# Fitting a helical minibinder to a GRAM domain

How does a helix grip a surface that offers both oily aromatic rings and exposed polar backbone? The rings favor nonpolar neighbors, while the backbone needs hydrogen-bond partners if it is to give up water. That is the problem posed by this site on a GRAM domain-containing protein from Bacillota. All structures and effects described here are computational predictions, and none has been confirmed by experiment.

Target: MGGAYSASLCRGGITGGCLTIQPGGLLFTTQKIQVPRDKRRIFIPFADLRGVGPSRVFGFPAVRLETGAQGWEFVIFRRAAFLRELRSCWLGREISF

Starting binder, 63 residues: MSEEDRKSLNEFKEFAEKLIKEGKVSKKKLRDKVDEIVESKGPSPVVIEKMLVIAISIIMMMQ

Structure prediction before any mutation:
């Protein structure tokens, strides 16, 4: 039960959407109609997270999420608030990096 | 797209165009303007995406 943050997914291109902190992980959703429905939602379970940290995309505030399979990077203008809430929600699980 | 979203996007486009014409483009100025518009007007994620695409394209052309 966490907040929702305006976020832009940076993966080959930039996709605007919302990154929501949920009890078991992070949910990214986008309202882009051209994106197939099954690709308009990306769920990243906390169990898959190996590392979370601040980063930058061309100088814009971003958060990088590391999993075993791939890394995820989101531009989030409310980055400090997002990281503070994520740390609060995630600390009850495994070691963060 | 709402009228407020359109105004936010146009505000950013006009700002960026002015910087290019004046030869004053910088990563910091582009970032600060996006931050200002997001903070003051709260535009939709689609507009934020579009502003980021414009800003990043300009930054890439500087390199």
């Amino acid at each position: 039960m966490g907040g929702a943050y305006s976020a832009s997914l940076c993966r080959g291109g930039i996709t605007g959407g919302c990154l929501t902190i949920q009890p078991g992980g992070l949910l990214f959703t986008t309202q882009k109609i051209q994106v197939p429905r099954d690709k308009r939602r990306i769920f990243i379970p906390f169990a898959d997270l190996r590392g979370v940290g601040p980063s930058r995309v061309f100088g814009f505030p971003a958060v990088r999420l590391e999993t075993g399979a791939q890394g995820w990077e989101f531009v989030i203008f409310r980055r400090a608030a997002f990281l503070r809430e994520l740390r609060s929600c995630w600390l009850g699980r495994e070691i963060s990096f | 797209m709402s009228e407020e979203d359109r105004k936010s996007l146009n505000e950013f486009k006009e700002f960026a165009e002015k910087l290019i014409k004046e030869g004053k483009v910088s990563k910091k100025k582009l970032r600060d303007k996006v931050d200002e518009i997001v903070e003051s007007k709260g535009p939709s994620p689609v507009v934020i995406e579009k502003m980021l695409v414009i800003a990043i394209s300009i930054i890439m052309m500087m390199q």

The target presents F60, V75 and the I14–G17 stretch on strands, and K32, F58, G59 and F77 on loops. The binder meets them with helices 2 and 3. Every change is made to the binder and judged against the reference, the best design so far, which at first is the starting sequence.

## Round 1: I59M

Problem: What happens when methionine replaces isoleucine in helix 3?

Solution: The predicted effect is large and positive. I59 touches only the target's F58, whereas M59 reaches both F58 and F60, although the binder's I56 loses contact with F60. Methionine's longer, flexible chain probably fits better against the two rings. I59M enters the reference.

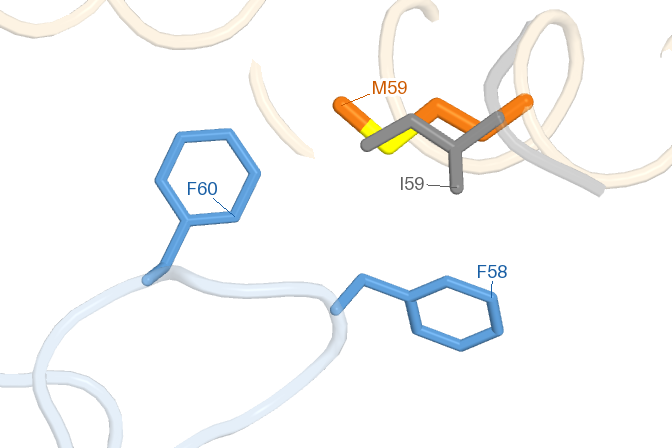
I59M beside the target's F58 and F60, with the old side chain gray, the new one orange and target residues blue. Throughout, dashed lines are the polar contacts of just the one model drawn; the text follows the consensus of the predictions, so the two can differ.

## Round 2: S8A

Problem: Does it matter if a serine in helix 1 loses its hydroxyl?

Solution: The predicted effect is strongly negative. The binder's S8 has no stable contact with the target, yet with alanine there the complex can no longer be modelled reliably. The contacts do not explain this, and serine stays.

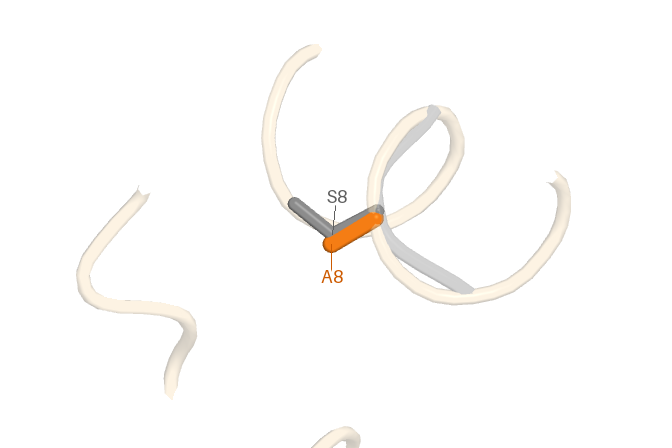
S8A overlaid on the earlier pose, with no target residue near enough to draw.

## Round 3: R31N+V46M

Problem: How does the binder fare with asparagine in helix 2 and methionine in helix 3?

Solution: Together they have a large negative predicted effect. In the reference, R31 lies against the target's G59 and F60, while V46 makes no lasting target contact. The variant has no dependable placement, and this pair alone cannot show which change is responsible.

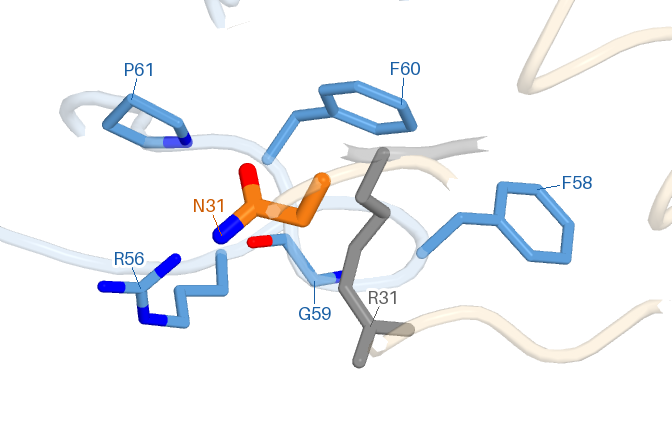
R31N with the target's R56, F58, G59, F60 and P61.

## Round 4: V34T+E49R

Problem: What follows from a hydroxyl in helix 2 and a charge reversal in helix 3?

Solution: The predicted effect is sharply negative, and the binding pose becomes uncertain. V34 normally meets the target's F60 and F77. E49 lies along the target's I14–G16, hydrogen-bonds to the G16 backbone and forms a salt bridge with K32. Arginine could repel that lysine, and threonine may suit the rings less well than valine.

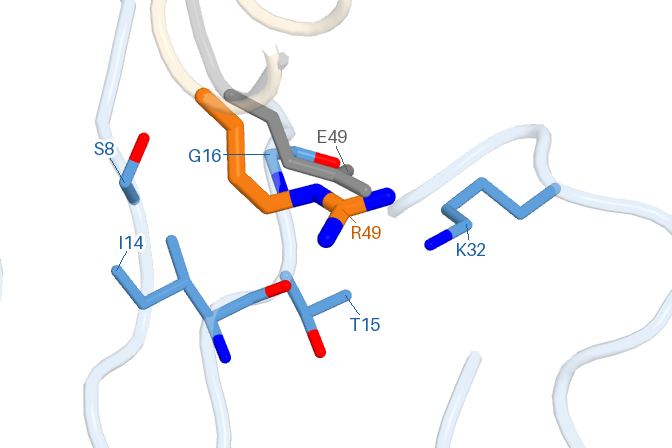
E49R overlaid on the earlier pose, near the target's S8, I14, T15, G16 and K32.

## Round 5: R31N

Problem: What does this helix 2 asparagine do by itself?

Solution: Its predicted effect is large and negative, with no trustworthy pose. R31N therefore suffices for a loss like that in round 3. Arginine's long chain may cover the target's G59 and F60 in a way the shorter amide cannot.

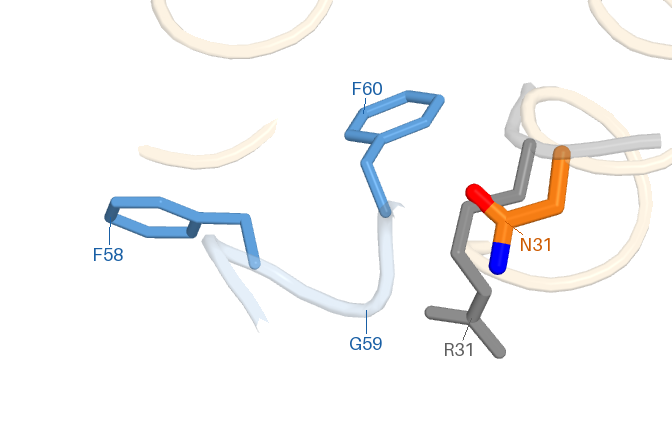
R31N overlaid on the earlier pose, beside the target's F58, G59 and F60.

## Round 6: R31T+P45R

Problem: What if helix 2 gives up an arginine and helix 3 gains one?

Solution: A strongly negative effect is predicted, and the binder's position is unresolved. Threonine shortens the side chain facing the target's G59 and F60. Compact P45 rests on the target's G16 and G17, where arginine may be awkward to accommodate. Either change could be the cause.

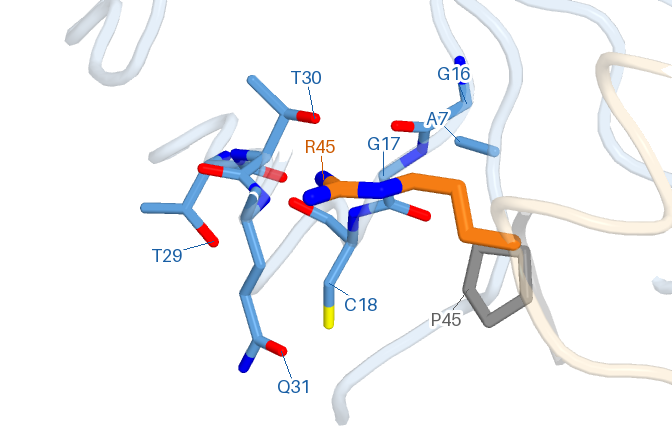
P45R overlaid on the earlier pose, with the target's A7, G16, G17, C18 and T29–Q31.

## Round 7: D35K+I48L

Problem: How does a charge reversal in helix 2 combine with an isomer swap in helix 3?

Solution: The predicted effect is negative. Both original residues contact the target's F77. L48 still does, but K35 only grazes it, while the binder's I56 regains F60. Thinner coverage of F77 might account for the decline, though the changes are not separated.

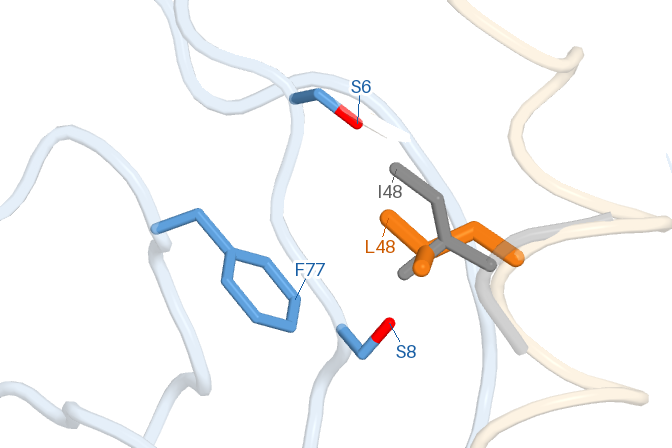
I48L near the target's S6, S8 and F77.

## Round 8: E49V+L52I

Problem: What do two beta-branched residues do in helix 3?

Solution: Their predicted effect is heavily negative, leaving no convincing pose. Valine cannot reproduce E49's bonds to the target's G16 backbone and K32. Isoleucine also reshapes position 52, where leucine sits among the target's I14, F60, V75 and F77.

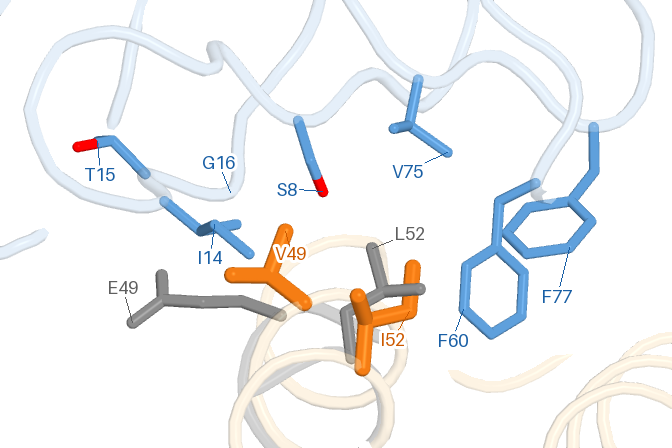
E49V+L52I overlaid on the earlier pose, with the target's S8, I14–G16, F60, V75 and F77.

## Round 9: R31E+V38I

Problem: How does helix 2 respond to an acid and a slightly larger hydrophobe?

Solution: The predicted effect is large and negative, and docking is uncertain. Glutamate replaces the arginine lying over the target's G59 and F60, while isoleucine adds bulk where V38 meets F77. The result fits a preference for R31, but crowding could contribute.

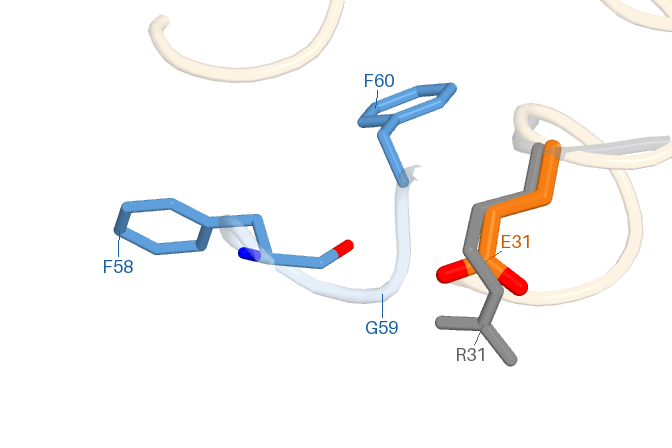
R31E overlaid on the earlier pose, beside the target's F58, G59 and F60.

## Round 10: L52V+V53M

Problem: Can neighbors in helix 3 trade size, one shrinking as the other grows?

Solution: The trade has a strongly negative predicted effect, with no reliable complex. Both original residues touch the target's I14, and L52 also reaches F60, V75 and F77. Valine may leave a gap that methionine next door cannot fill.

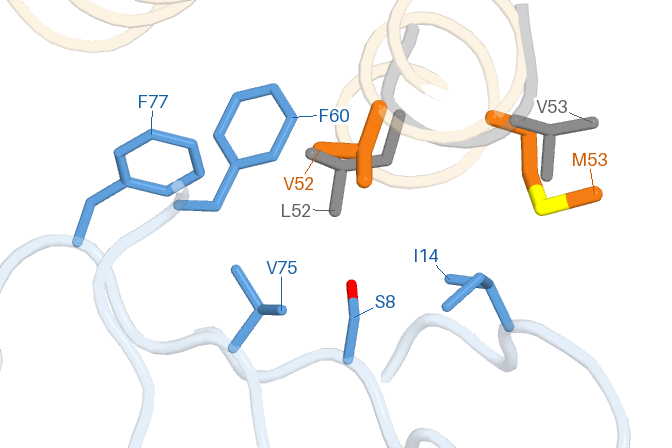
L52V+V53M with the target's S8, I14, F60, V75 and F77.

## Round 11: D35A+K41R

Problem: What comes of removing an acid and exchanging one base for another in helix 2?

Solution: The predicted effect is positive. A35 keeps the contact with the target's F77, and position 41 has no steady partner before or after. The binder's I56 regains F60, while E49 stops packing against the target's G16 but keeps the hydrogen bond. Alanine favors helices and spares the ring a charged neighbor, which may help, but neither change is tested alone. Both join M59 in the reference.

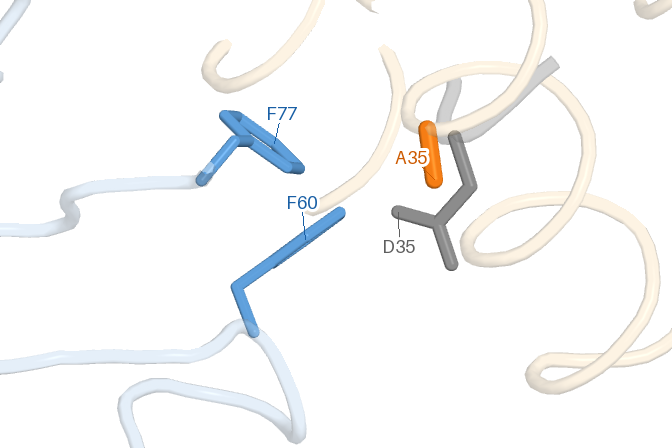
D35A beside the target's F60 and F77.

## Round 12: R31S+E49D

Problem: What happens when a polar side chain is shortened on each of helices 2 and 3?

Solution: The predicted effect is markedly negative, and no pose is secure. Serine offers little surface to the target's G59 and F60. Aspartate keeps E49's charge but may not reach both the target's G16 backbone and K32. With R31 also replaced, that remains a guess.

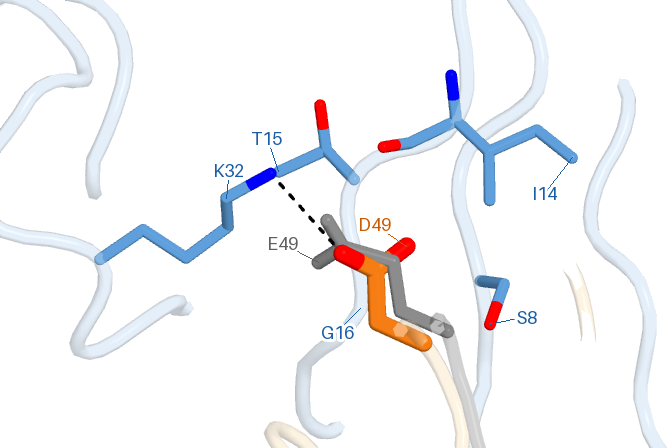
E49D with the target's S8, I14, T15, G16 and K32.

## Round 13: F15W+R31N

Problem: How does asparagine in helix 2 fare alongside a larger ring in helix 1?

Solution: The predicted effect is negative. Neither F15 nor W15 of the binder steadily touches the target. This time a pose is found: N31 contacts the target's G59 and F60 and hydrogen-bonds to the F58 backbone, while the binder's I56 loses F60. Asparagine can thus be modelled here, but its extra bond brings no net gain in this pair.

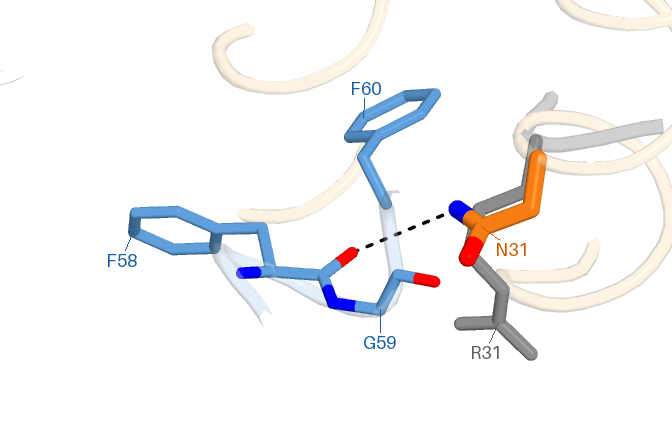
R31N beside the target's F58, G59 and F60.

## Round 14: R31N+L52I

Problem: What if the same asparagine accompanies isoleucine in helix 3?

Solution: Here the predicted effect is large and negative. N31 again bonds to the target's F58 backbone and touches F60, but leaves G59. I52 keeps the target's F60, V75 and F77 but misses I14. The binder's I56 and M59 both lose F60, and P45 loses G16 as E49 regains it. Looser packing around F60 may outweigh the added bond.

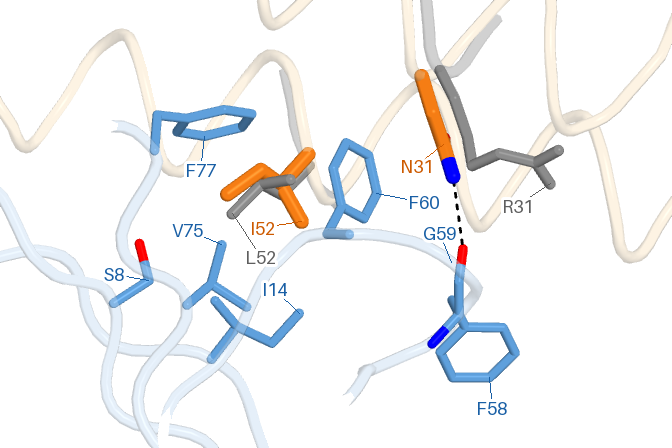
R31N+L52I with the target's S8, I14, F58–F60, V75 and F77.

## Round 15: A35R+E49F

Problem: What do a long base in helix 2 and an aromatic ring in helix 3 bring?

Solution: They bring a strongly negative predicted effect and an undetermined pose. Arginine puts charge and bulk where A35 meets the target's F77. Phenylalanine cannot supply E49's polar bonds to the target's G16 and K32. Both are plausible costs.

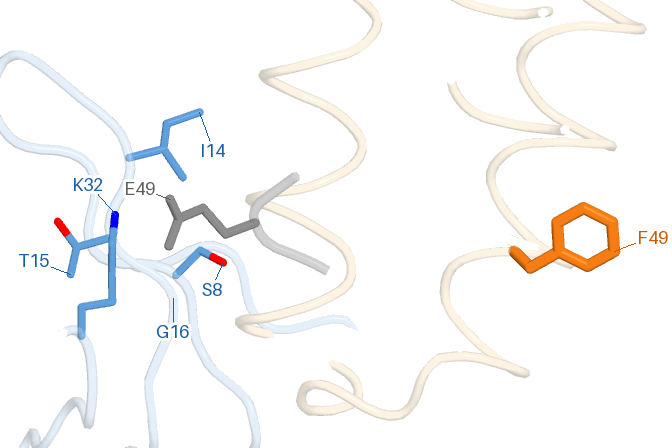
E49F overlaid on the earlier pose, near the target's S8, I14, T15, G16 and K32.

## Round 16: L52I

Problem: What does this helix 3 isoleucine do alone?

Solution: The predicted effect is essentially neutral. I52 holds the target's F60, V75 and F77 but gives up I14, while the binder's I56 loses F60 and M60 loses F58. A hydrophobe of equal size seems adequate, so the losses in rounds 8 and 14 probably owe more to the accompanying changes or the combinations. The reference keeps leucine.

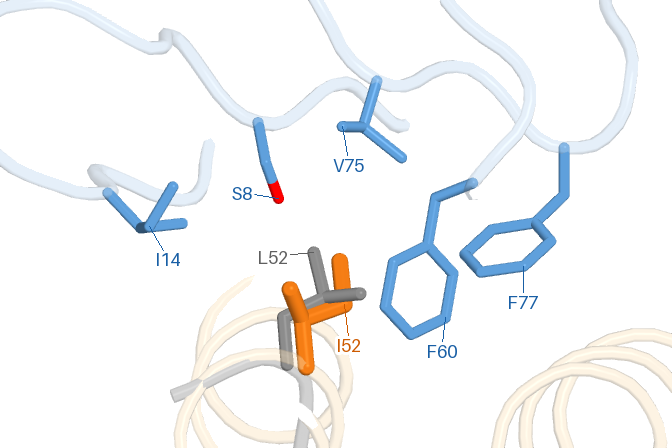
L52I among the target's S8, I14, F60, V75 and F77.

## Round 17: E49L+I56V

Problem: How does helix 3 take leucine for an acid, together with a trimmed isoleucine?

Solution: The predicted effect is steeply negative, with no credible placement. Leucine approximates E49's size but cannot bond to the target's G16 backbone or K32. Valine may also cover the target's F58 and F60 less fully than I56 does.

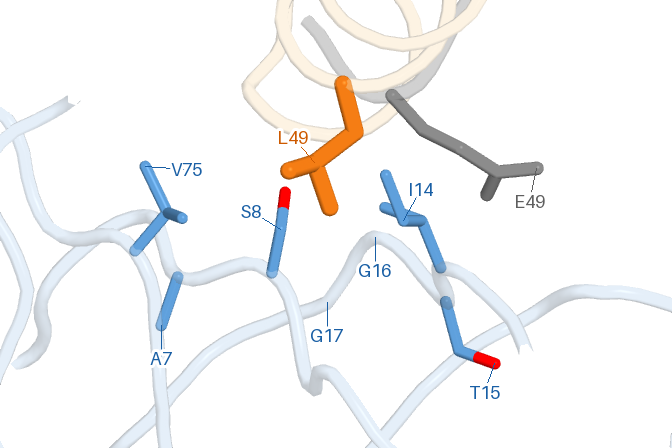
E49L overlaid on the earlier pose, with the target's A7, S8, I14–G17 and V75.

## Round 18: L52T+I56Y

Problem: What results from two hydroxyl-bearing residues in helix 3?

Solution: A large negative effect is predicted, and the complex is poorly defined. Threonine is smaller and more polar than L52, probably a poor match for the target's I14, F60, V75 and F77. Tyrosine might crowd the target's F58 and F60, where I56 rests.

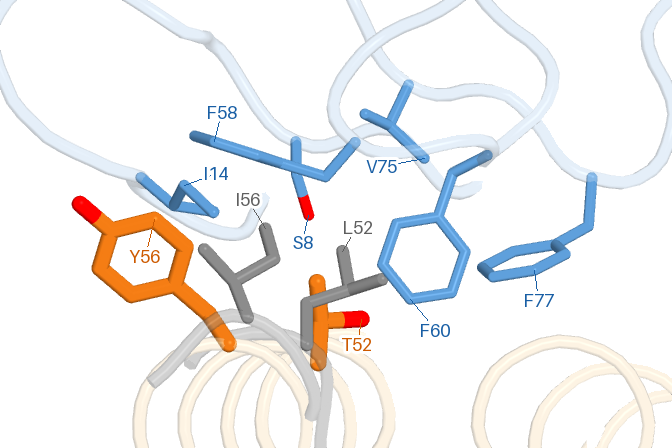
L52T+I56Y with the target's S8, I14, F58, F60, V75 and F77.

## Round 19: A35D+A55V

Problem: What if aspartate returns to helix 2 while an alanine in helix 3 grows?

Solution: The predicted effect is strongly negative, without a dependable pose. A35 touches the target's F77, and A55 touches its F60. Earlier designs dock with D35, so suspicion falls on valine crowding F60, though A55V is not tested alone.

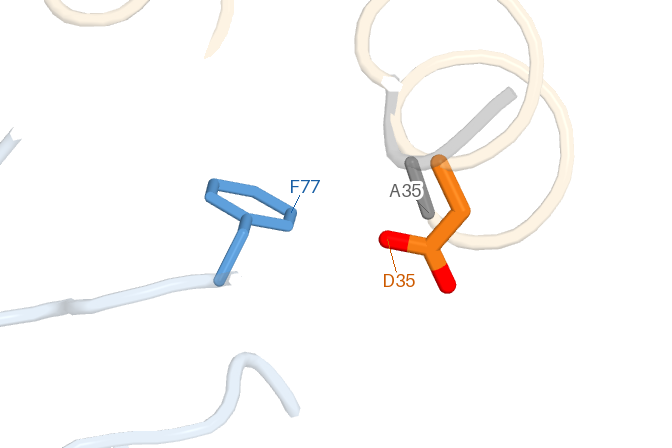
A35D beside the target's F77.

## The resulting design

The best design is D35A+K41R+I59M. Its interface is modelled with confidence, and its predicted binding is far better than that of the start.

Final binder: MSEEDRKSLNEFKEFAEKLIKEGKVSKKKLRDKVAEIVESRGPSPVVIEKMLVIAISIMMMMQ

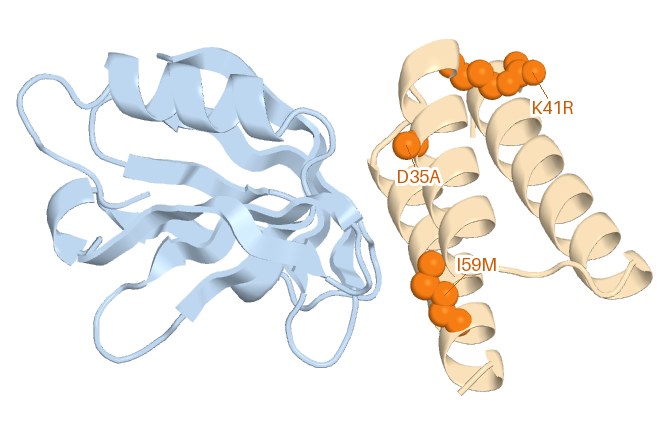
The final complex, with the target pale blue, the binder pale orange and the changed side chains as orange spheres.

## What this target wants

The predictions favor close nonpolar coverage of the target's F58, F60 and F77. On the binder, V34, A35, V38 and I48 surround F77, while A55, I56, M59 and M60 line the F58–F60 loop and strand. Flexible methionine at 59 is the clearest individual gain. Position 52 suits leucine or isoleucine, with V53 beside it against the target's I14.

At the edges, the predictions favor the binder's long R31 over the target's G59 and F60, compact P45 against G16 and G17, and E49 linking the G16 backbone to K32. Every variant replacing E49 fares much worse, although each carries a second change.

They disfavor replacing R31 and, for reasons the contacts leave open, changing the binder's S8 to alanine. On the weaker evidence of paired changes, they also advise against charge at 35, a smaller or polar residue at 52, and extra bulk at 45, 55 or 56.